Client: How does a binder settle onto a helical surface where acidic side chains lie right beside aromatic and other nonpolar ones? My target is a hemerythrin domain-containing protein from Rhizobiaceae, and my design is a 75-residue minibinder.

Target sequence: MAQKGNLSGRPEQETITPLSRAEKDFPKLDWLRRAHTEQLALCRELEEIADSLPSNVNRQKCIYAAKALGPVIRGAHHYEETVLFPWIEHRTGQRARSETLERLRFEHFEDECFAEELTDALLKVGSGNPVNMEAVGYMLRGFFEATRRHIAFESDCLLEELENEQTH

Starting design: SSNVTAEESKELLKAYVVELKARRPKNNEEIAEAVLEKFGEKGPYVVRAAVRMYARLAELSLEDAIRVLRRVDSR

Structure prediction before any mutation:
Amino acid sequence: MAQKGNLSGRPEQETITPLSRAEKDFPKLDWLRRAHTEQLALCRELEEIADSLPSNVNRQKCIYAAKALGPVIRGAHHYEETVLFPWIEHRTGQRARSETLERLRFEHFEDECFAEELTDALLKVGSGNPVNMEAVGYMLRGFFEATRRHIAFESDCLLEELENEQTH
Amino acid sequence: SSNVTAEESKELLKAYVVELKARRPKNNEEIAEAVLEKFGEKGPYVVRAAVRMYARLAELSLEDAIRVLRRVDSR
């Protein structure tokens, strides 16, 4: 498999549509694991791009990654904030969990802003427009490191409750 | 007390960033100081989100955006 960066999480690239009943009823733990897997695959693609700068950059790969950033990140956050977090709040009722979920919502917000900045930078690289490649590399690494940390924290906070819902 | 939702926080942040751009900060330090004064007590994720949104709205170079981010992270 030569193209690990196949950002094939494409179900959400076209239009964000309301979740169907089947999607809303899909086991939440499995959905979260799939979303984290998709985000981690994106992180690996971004890391490969960062490692290729400045001299070995694949411009097509930059364009594909730029197009995937929004849908992958916002798609995951949309499900989490509209389905997962409200469900956890109703089940637990705990103030500590409410504060944790609020922190996760702020992390989502920053990471979405970051993804927008990075998208613009990657489109410049992909189009051959002038851009400071060292700055692009710094932004790439900041983003995939932040995303990995967010996923780890989110997993630590949420897996116990989700596992109690699911029979596996 | 702290019942402001993330959506309301996003709208407050967007409104502030528009106001800050209209004030035409002279340099990266003024941008960093203004954002820290307004949002510093809300935590680093809000501060960084404000900087990133400002950078896109004001069309800062990547270099300048990074310098502002490093400045706010050093406080």
């Amino acid at each position: 498999m030569a193209q690990k960066g196949n950002l094939s999480g494409r179900p959400e690239q076209e239009t964000i549509t309301p979740l169907s009943r089947a999607e809303k009823d899909f086991p939440k733990l499995d959905w979260l694991r799939r979303a984290h897997t998709e985000q981690l695959a994106l992180c690996r693609e971004l890391e490969e791009i960062a490692d290729s700068l400045p001299s070995n950059v694949n411009r097509q790969k930059c364009i594909y990654a730029a197009k995937a950033l929004g849908p992958v990140i916002r798609g995951a956050h949309h499900y989490e904030e509209t389905v997962l977090f409200p469900w956890i709040e109703h089940r637990t009722g705990q103030r500590a969990r409410s504060e944790t979920l609020e922190r996760l919502r702020f992390e989502h917000f920053e990471d979405e802003c970051f993804a927008e900045e990075l998208t613009d930078a990657l489109l410049k690289v992909g189009s051959g427009n002038p851009v400071n490649m060292e700055a692009v590399g710094y932004m790439l690494r900041g983003f995939f490191e932040a995303t990995r940390r967010h996923i780890a924290f989110e997993s630590d906070c949420l897996l116990e409750e989700l596992e109690n819902e699911q029979t596996h | 007390s702290s019942n402001v939702t993330a959506e309301e926080s996003k709208e407050l942040l967007k409104a502030y960033v528009v106001e800050l751009k209209a004030r035409r900060p002279k340099n990266n330090e003024e941008i960093a100081e203004a954002v820290l004064e307004k949002f510093g007590e809300k935590g680093p994720y809000v501060v960084r989100a404000a900087v990133r949104m400002y950078a896109r709205l004001a069309e800062l170079s990547l270099e300048d955006a990074i310098r502002v981010l490093r400045r706010v992270d050093s406080r």

Consultant: It has to cover the nonpolar groups without leaving the charged ones cut off from both water and partners. All structures and outcomes here are computed predictions, not measurements. Each candidate is compared with the best design so far, which we call the template.

Client: What does S9A do, in the binder's first helix?

Consultant: This candidate is predicted to bind better, and it becomes the template. Both Ser9 and Ala9 rest against the target's Phe106. The change removes a hydroxyl, and a plain methyl group probably makes a better neighbour for that aromatic ring.

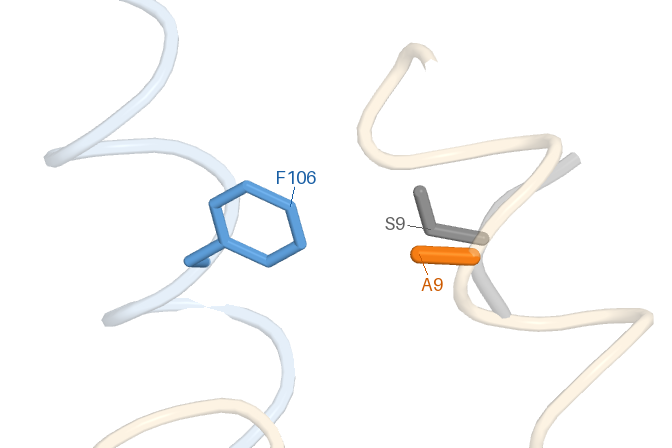
S9A beside target Phe106, with the old side chain in gray, the new one in orange and the target in blue. Dashes in these pictures mark polar contacts in a single prediction; only those that persist from model to model count as bonds in the text.

Client: With Ala9 in place, what about R52A in helix 3?

Consultant: It is expected to be a much weaker binder. The binder's Arg52 forms salt bridges with target Glu110 and Glu117 and lies against Cys113 and Phe114. Alanine has neither the charge nor the reach for that, and no reliable complex emerges. The template keeps Arg52.

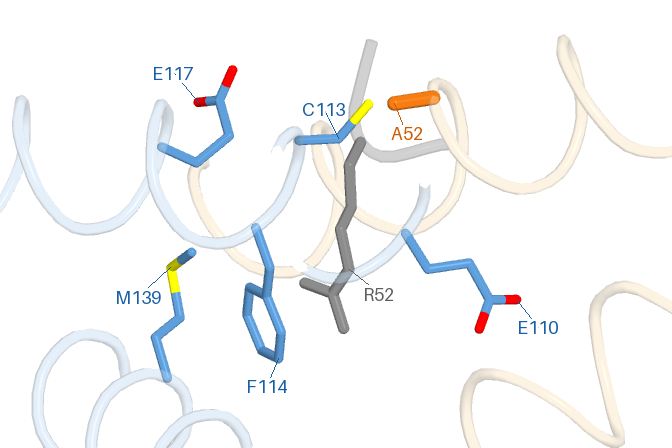
R52A with target Glu110, Cys113, Phe114 and Glu117.

Client: And R56L, a turn further along that helix?

Consultant: That candidate is predicted to bind far worse, so it is set aside. The binder's Arg56 pairs with target Glu116 and Asp120 and also touches Glu117. With leucine, the binder cannot be placed with confidence, plausibly because a hydrocarbon leaves those acids without a partner.

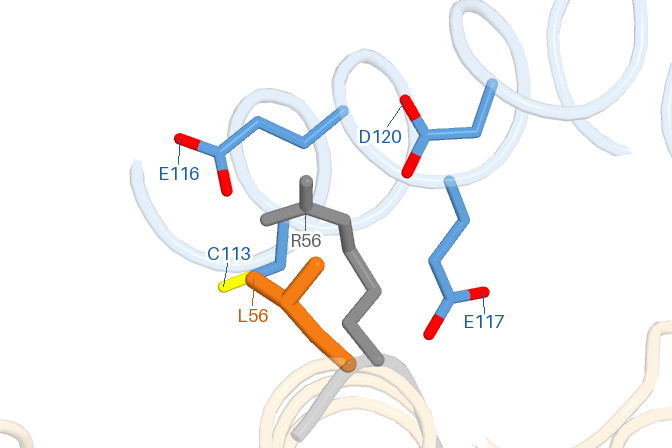
R56L with target Glu116, Glu117 and Asp120.

Client: How does R52V fare?

Consultant: A much weaker binder is expected, and the template stands. Valine offers more nonpolar surface than alanine, but it is still short and cannot replace the salt bridges to target Glu110 and Glu117. The bound arrangement is again uncertain.

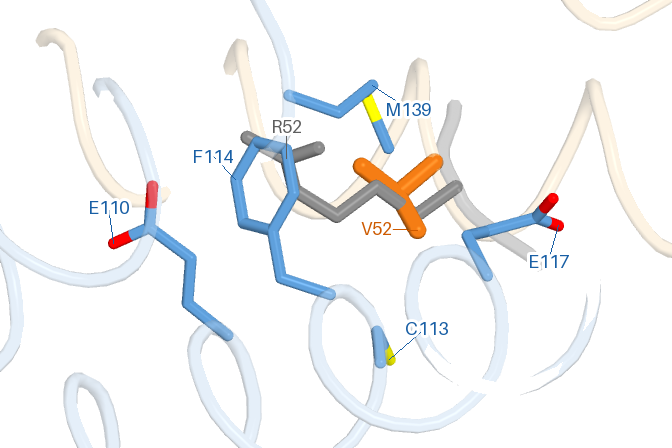
R52V with target Glu110, Cys113, Phe114 and Glu117.

Client: Suppose R48L accompanies R52V, both in helix 3?

Consultant: The pair is predicted to bind far worse than the template and is dropped. The binder's Arg48 and Arg52 both form salt bridges with target Glu110, so this removes that acid's positive partners, and no convincing complex results. Since R52V is already very damaging alone, we cannot tell what R48L costs.

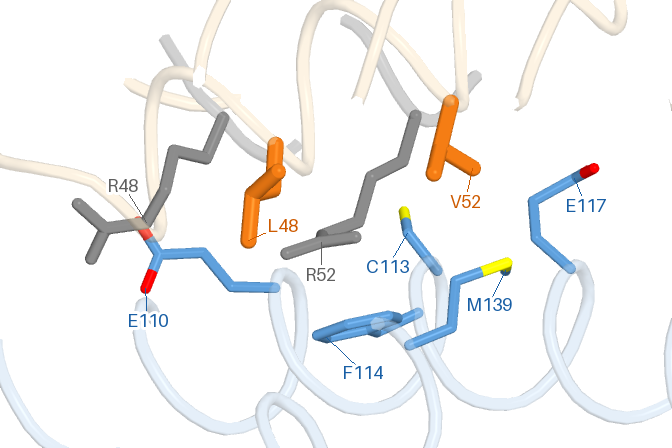
R48L and R52V with target Glu110, Cys113, Phe114 and Glu117.

Client: Over in helix 4, what happens with I66F?

Consultant: This one is expected to be a far weaker binder, so Ile66 stays. The isoleucine nestles against target Ala135, Tyr138 and Met139. Phenylalanine keeps Ala135 and Tyr138 but trades Met139 for Glu134. The binder's Leu62 also loses target Val136, and its Arg70 loses a hydrogen bond to Tyr138. The larger, rigid ring seems to disturb how this helix sits.

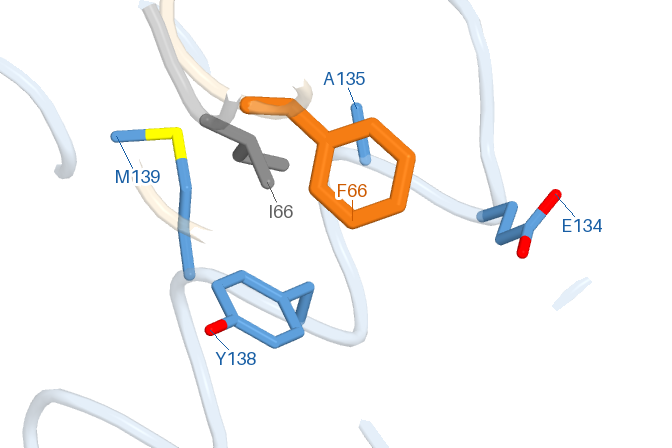
I66F with target Glu134, Ala135, Tyr138 and Met139.

Client: What about A49H, back in helix 3?

Consultant: It is predicted to bind much worse and is not kept. The binder's Ala49 tucks against target Phe109 and Glu110. Histidine yields no dependable placement, and my inference is that a polar ring does not fit where the methyl group sits.

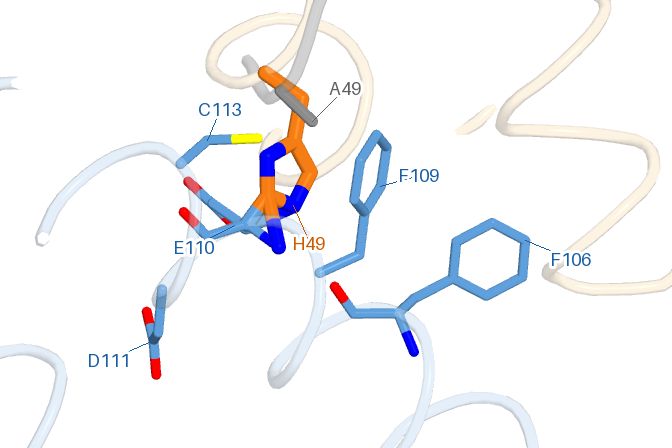
A49H with target Phe106, Phe109, Glu110 and Cys113.

Client: And A6P in helix 1 together with L62R in helix 4?

Consultant: Together they are expected to make a much weaker binder, and neither is retained. The binder's Ala6 touches target Arg105 and Phe106, and its backbone hydrogen-bonds to Glu102. Its Leu62 sits among target Ala121, Ala135, Val136 and Met139. The candidate has no trustworthy bound structure. Proline could upset the backbone, and arginine brings charge into a nonpolar patch, but their effects cannot be separated.

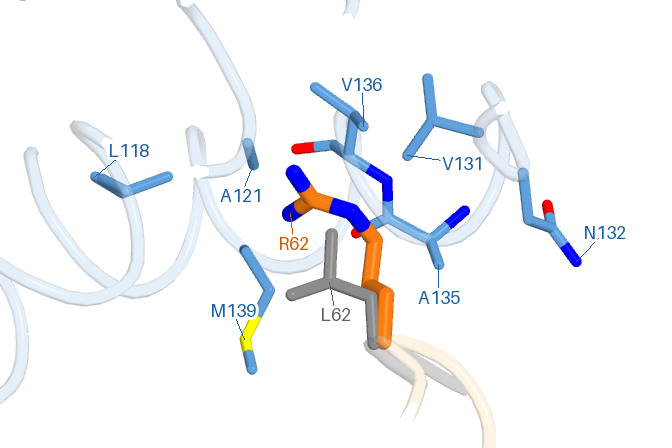
L62R, with the variant laid onto the template's pose, near target Ala121, Ala135, Val136 and Met139.

Client: What does R56K do?

Consultant: The lysine candidate is predicted to bind far worse, so Arg56 remains. The positive charge that faces target Glu116 and Asp120 is preserved, yet no clear binding mode appears. This suggests that the site needs arginine's longer reach or its broad, hydrogen-bonding guanidinium group.

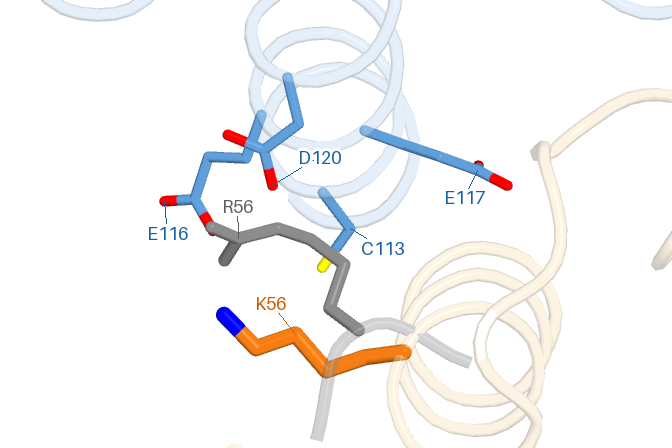
R56K, with the variant laid onto the template's pose, near target Glu116, Glu117 and Asp120.

Client: How about R56A combined with E63M in helix 4?

Consultant: That is expected to be a much weaker binder, and the template is unchanged. Alanine cannot bridge to target Glu116 and Asp120, while the binder's Glu63 only grazes target Asn132 and Ala135 in the template. The new complex is too uncertain to read. Losing Arg56 could be explanation enough, given the other changes there, which leaves methionine's effect unknown.

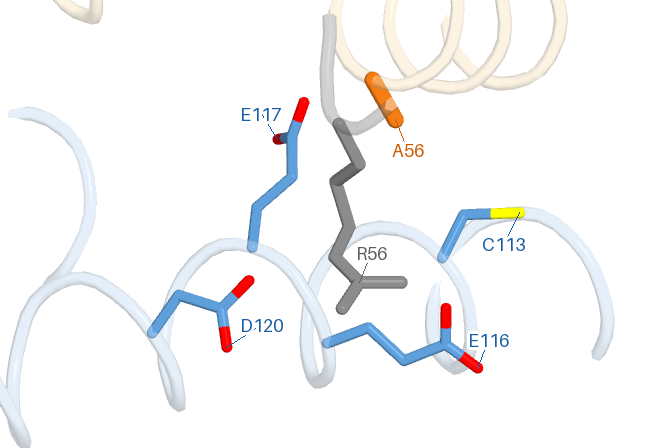
R56A with target Glu116, Glu117 and Asp120.

Client: What of A65R and R70K, both in helix 4?

Consultant: This candidate is expected to be a stronger binder, and both changes enter the template. Where the binder's Ala65 hardly reaches target Glu117, Arg65 lies against it and forms a salt bridge. Lys70 still touches target Tyr138 but lacks Arg70's hydrogen bond, and the binder's Leu62 loses contact with target Val136. The added charge pair may outweigh those losses, though neither change is seen alone.

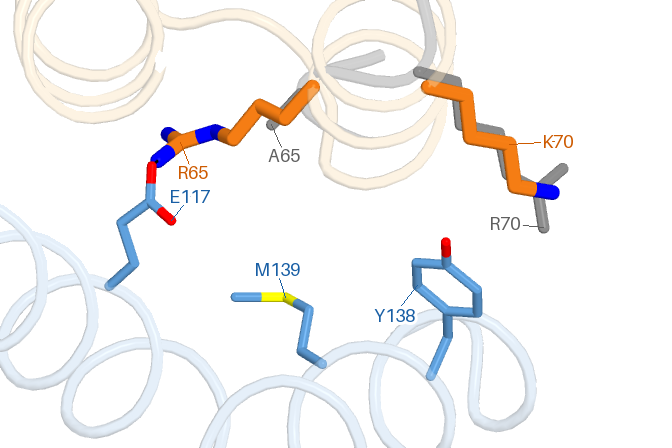
A65R and R70K with target Glu117, Tyr138 and Met139.

Client: On that template, what follows from K10Y in helix 1 plus R56H?

Consultant: The result is predicted to bind much worse, and both changes are discarded. The binder's Lys10 leans on target Phe109, and its Arg56 bridges to Glu116 and Asp120. After the changes, no credible docked structure remains. Histidine is shorter than arginine and mostly neutral, which fits the pattern at position 56, but tyrosine's share is unresolved.

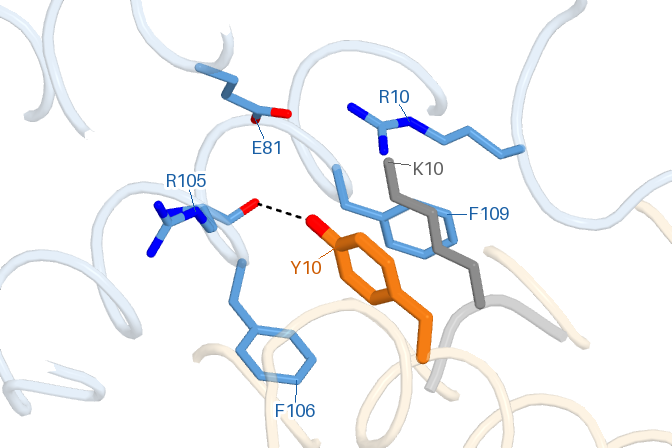
K10Y with target Glu81, Arg105, Phe106 and Phe109.

Client: And V46P, in helix 3?

Consultant: It is predicted to bind about as well as the template, which keeps Val46. Proline touches target Phe106 as valine does, and a salt bridge appears between binder Lys10 and target Glu81 with no evident net benefit. Proline often disrupts helices, but this position may simply accept a compact nonpolar residue.

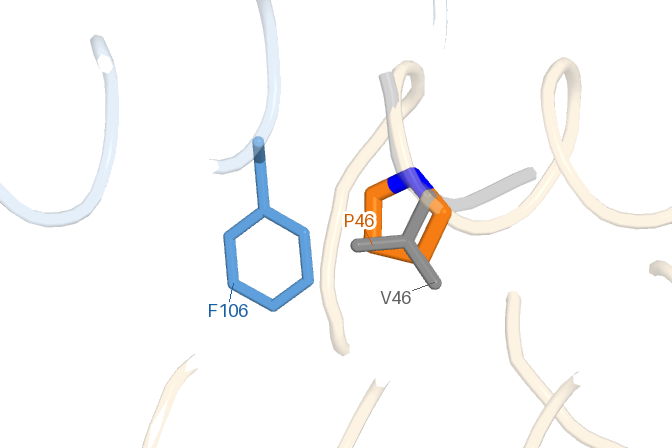
V46P beside target Phe106.

Client: What about V35I in helix 2 with L62P in helix 4?

Consultant: A far weaker binder is expected, so neither carries forward. Binder position 35 makes no lasting target contact with either residue. Leu62 touches target Ala135 and Met139, whereas Pro62 keeps only Met139, and the binder's Tyr45 loses its contact with target Phe106. Proline may distort helix 4 and cover less of the nonpolar patch, although an effect of Ile35 on the fold cannot be excluded.

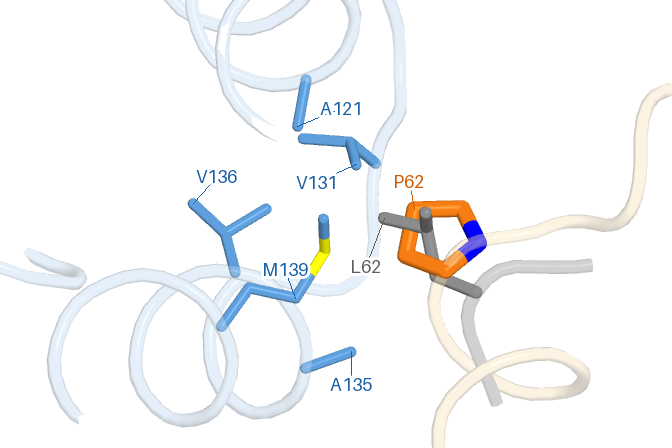
L62P with target Val131, Ala135, Val136 and Met139.

Client: How does R52N compare?

Consultant: It is predicted to bind far worse, and Arg52 stays. Asparagine can form hydrogen bonds, but it gives no well-defined complex here. Like alanine and valine, it presumably lacks the charge and length to engage target Glu110 and Glu117 while covering Cys113 and Phe114.

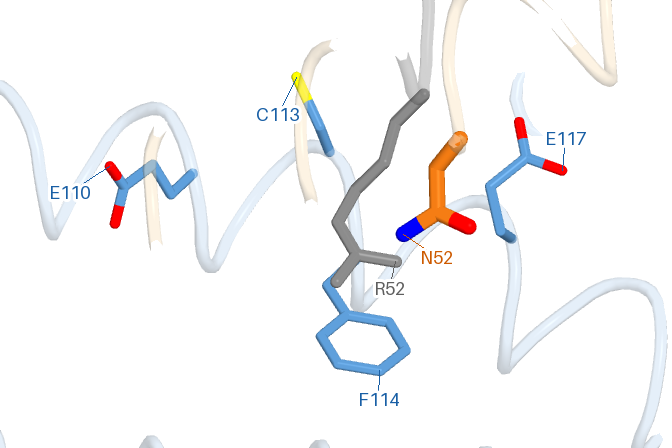
R52N with target Glu110, Cys113, Phe114 and Glu117.

Client: What happens with L13V in helix 1?

Consultant: This candidate is expected to be a much stronger binder and becomes the template. Both Leu13 and Val13 contact target Phe109, while the binder's Ala9 no longer touches target Phe106. A shorter side chain might let the helix settle more comfortably, but the contacts do not explain so large a gain.

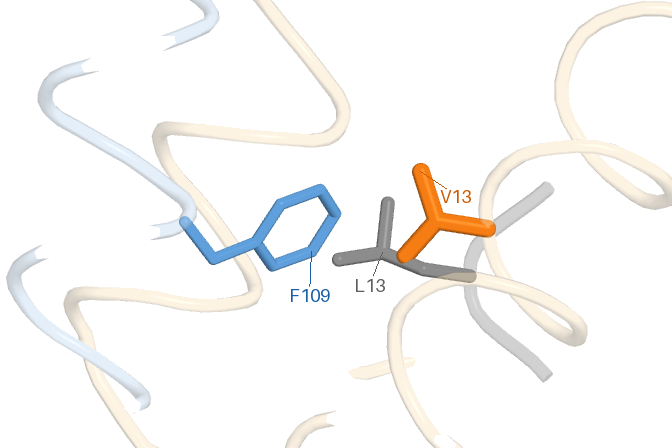
L13V beside target Phe109.

Client: Which design comes out best overall?

Consultant: The one carrying S9A, L13V, A65R and R70K. It is predicted to bind far better than the starting design, and its interface is modelled with confidence.

Its sequence is: SSNVTAEEAKELVKAYVVELKARRPKNNEEIAEAVLEKFGEKGPYVVRAAVRMYARLAELSLEDRIRVLKRVDSR

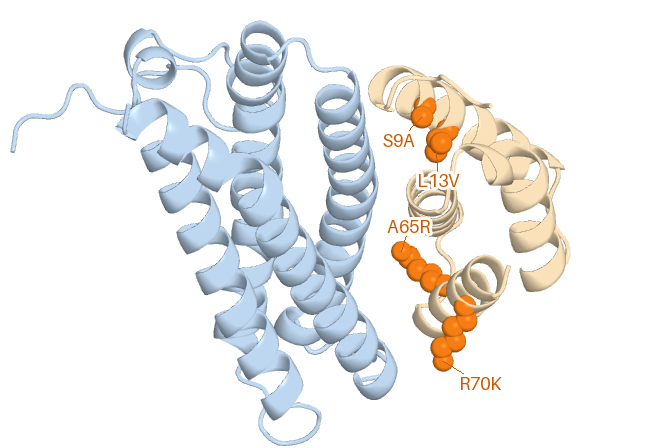
The whole final complex, with the target in pale blue, the binder in pale orange and the side chains that differ from the start as orange spheres.

Client: So what does this target want from a binder?

Consultant: The predictions favor arginines facing its acidic helix. Binder Arg52 spans target Glu110 and Glu117, and binder Arg56 pairs with Glu116 and Asp120. The binder's Arg48 and Arg65 extend that network, though their individual worth is less clear.

Around target Phe106 and Phe109, they favor compact nonpolar side chains: alanine at binder positions 9 and 49, valine at 13, and valine or proline at 46. At the patch formed by target Ala135, Tyr138 and Met139, they favor the binder's aliphatic Leu62 and Ile66.

They argue against replacing Arg52 or Arg56, even with lysine at 56, and against bulky rings at 49 or 66. Arginine or proline at 62 also looks best avoided, although that evidence comes only from paired changes.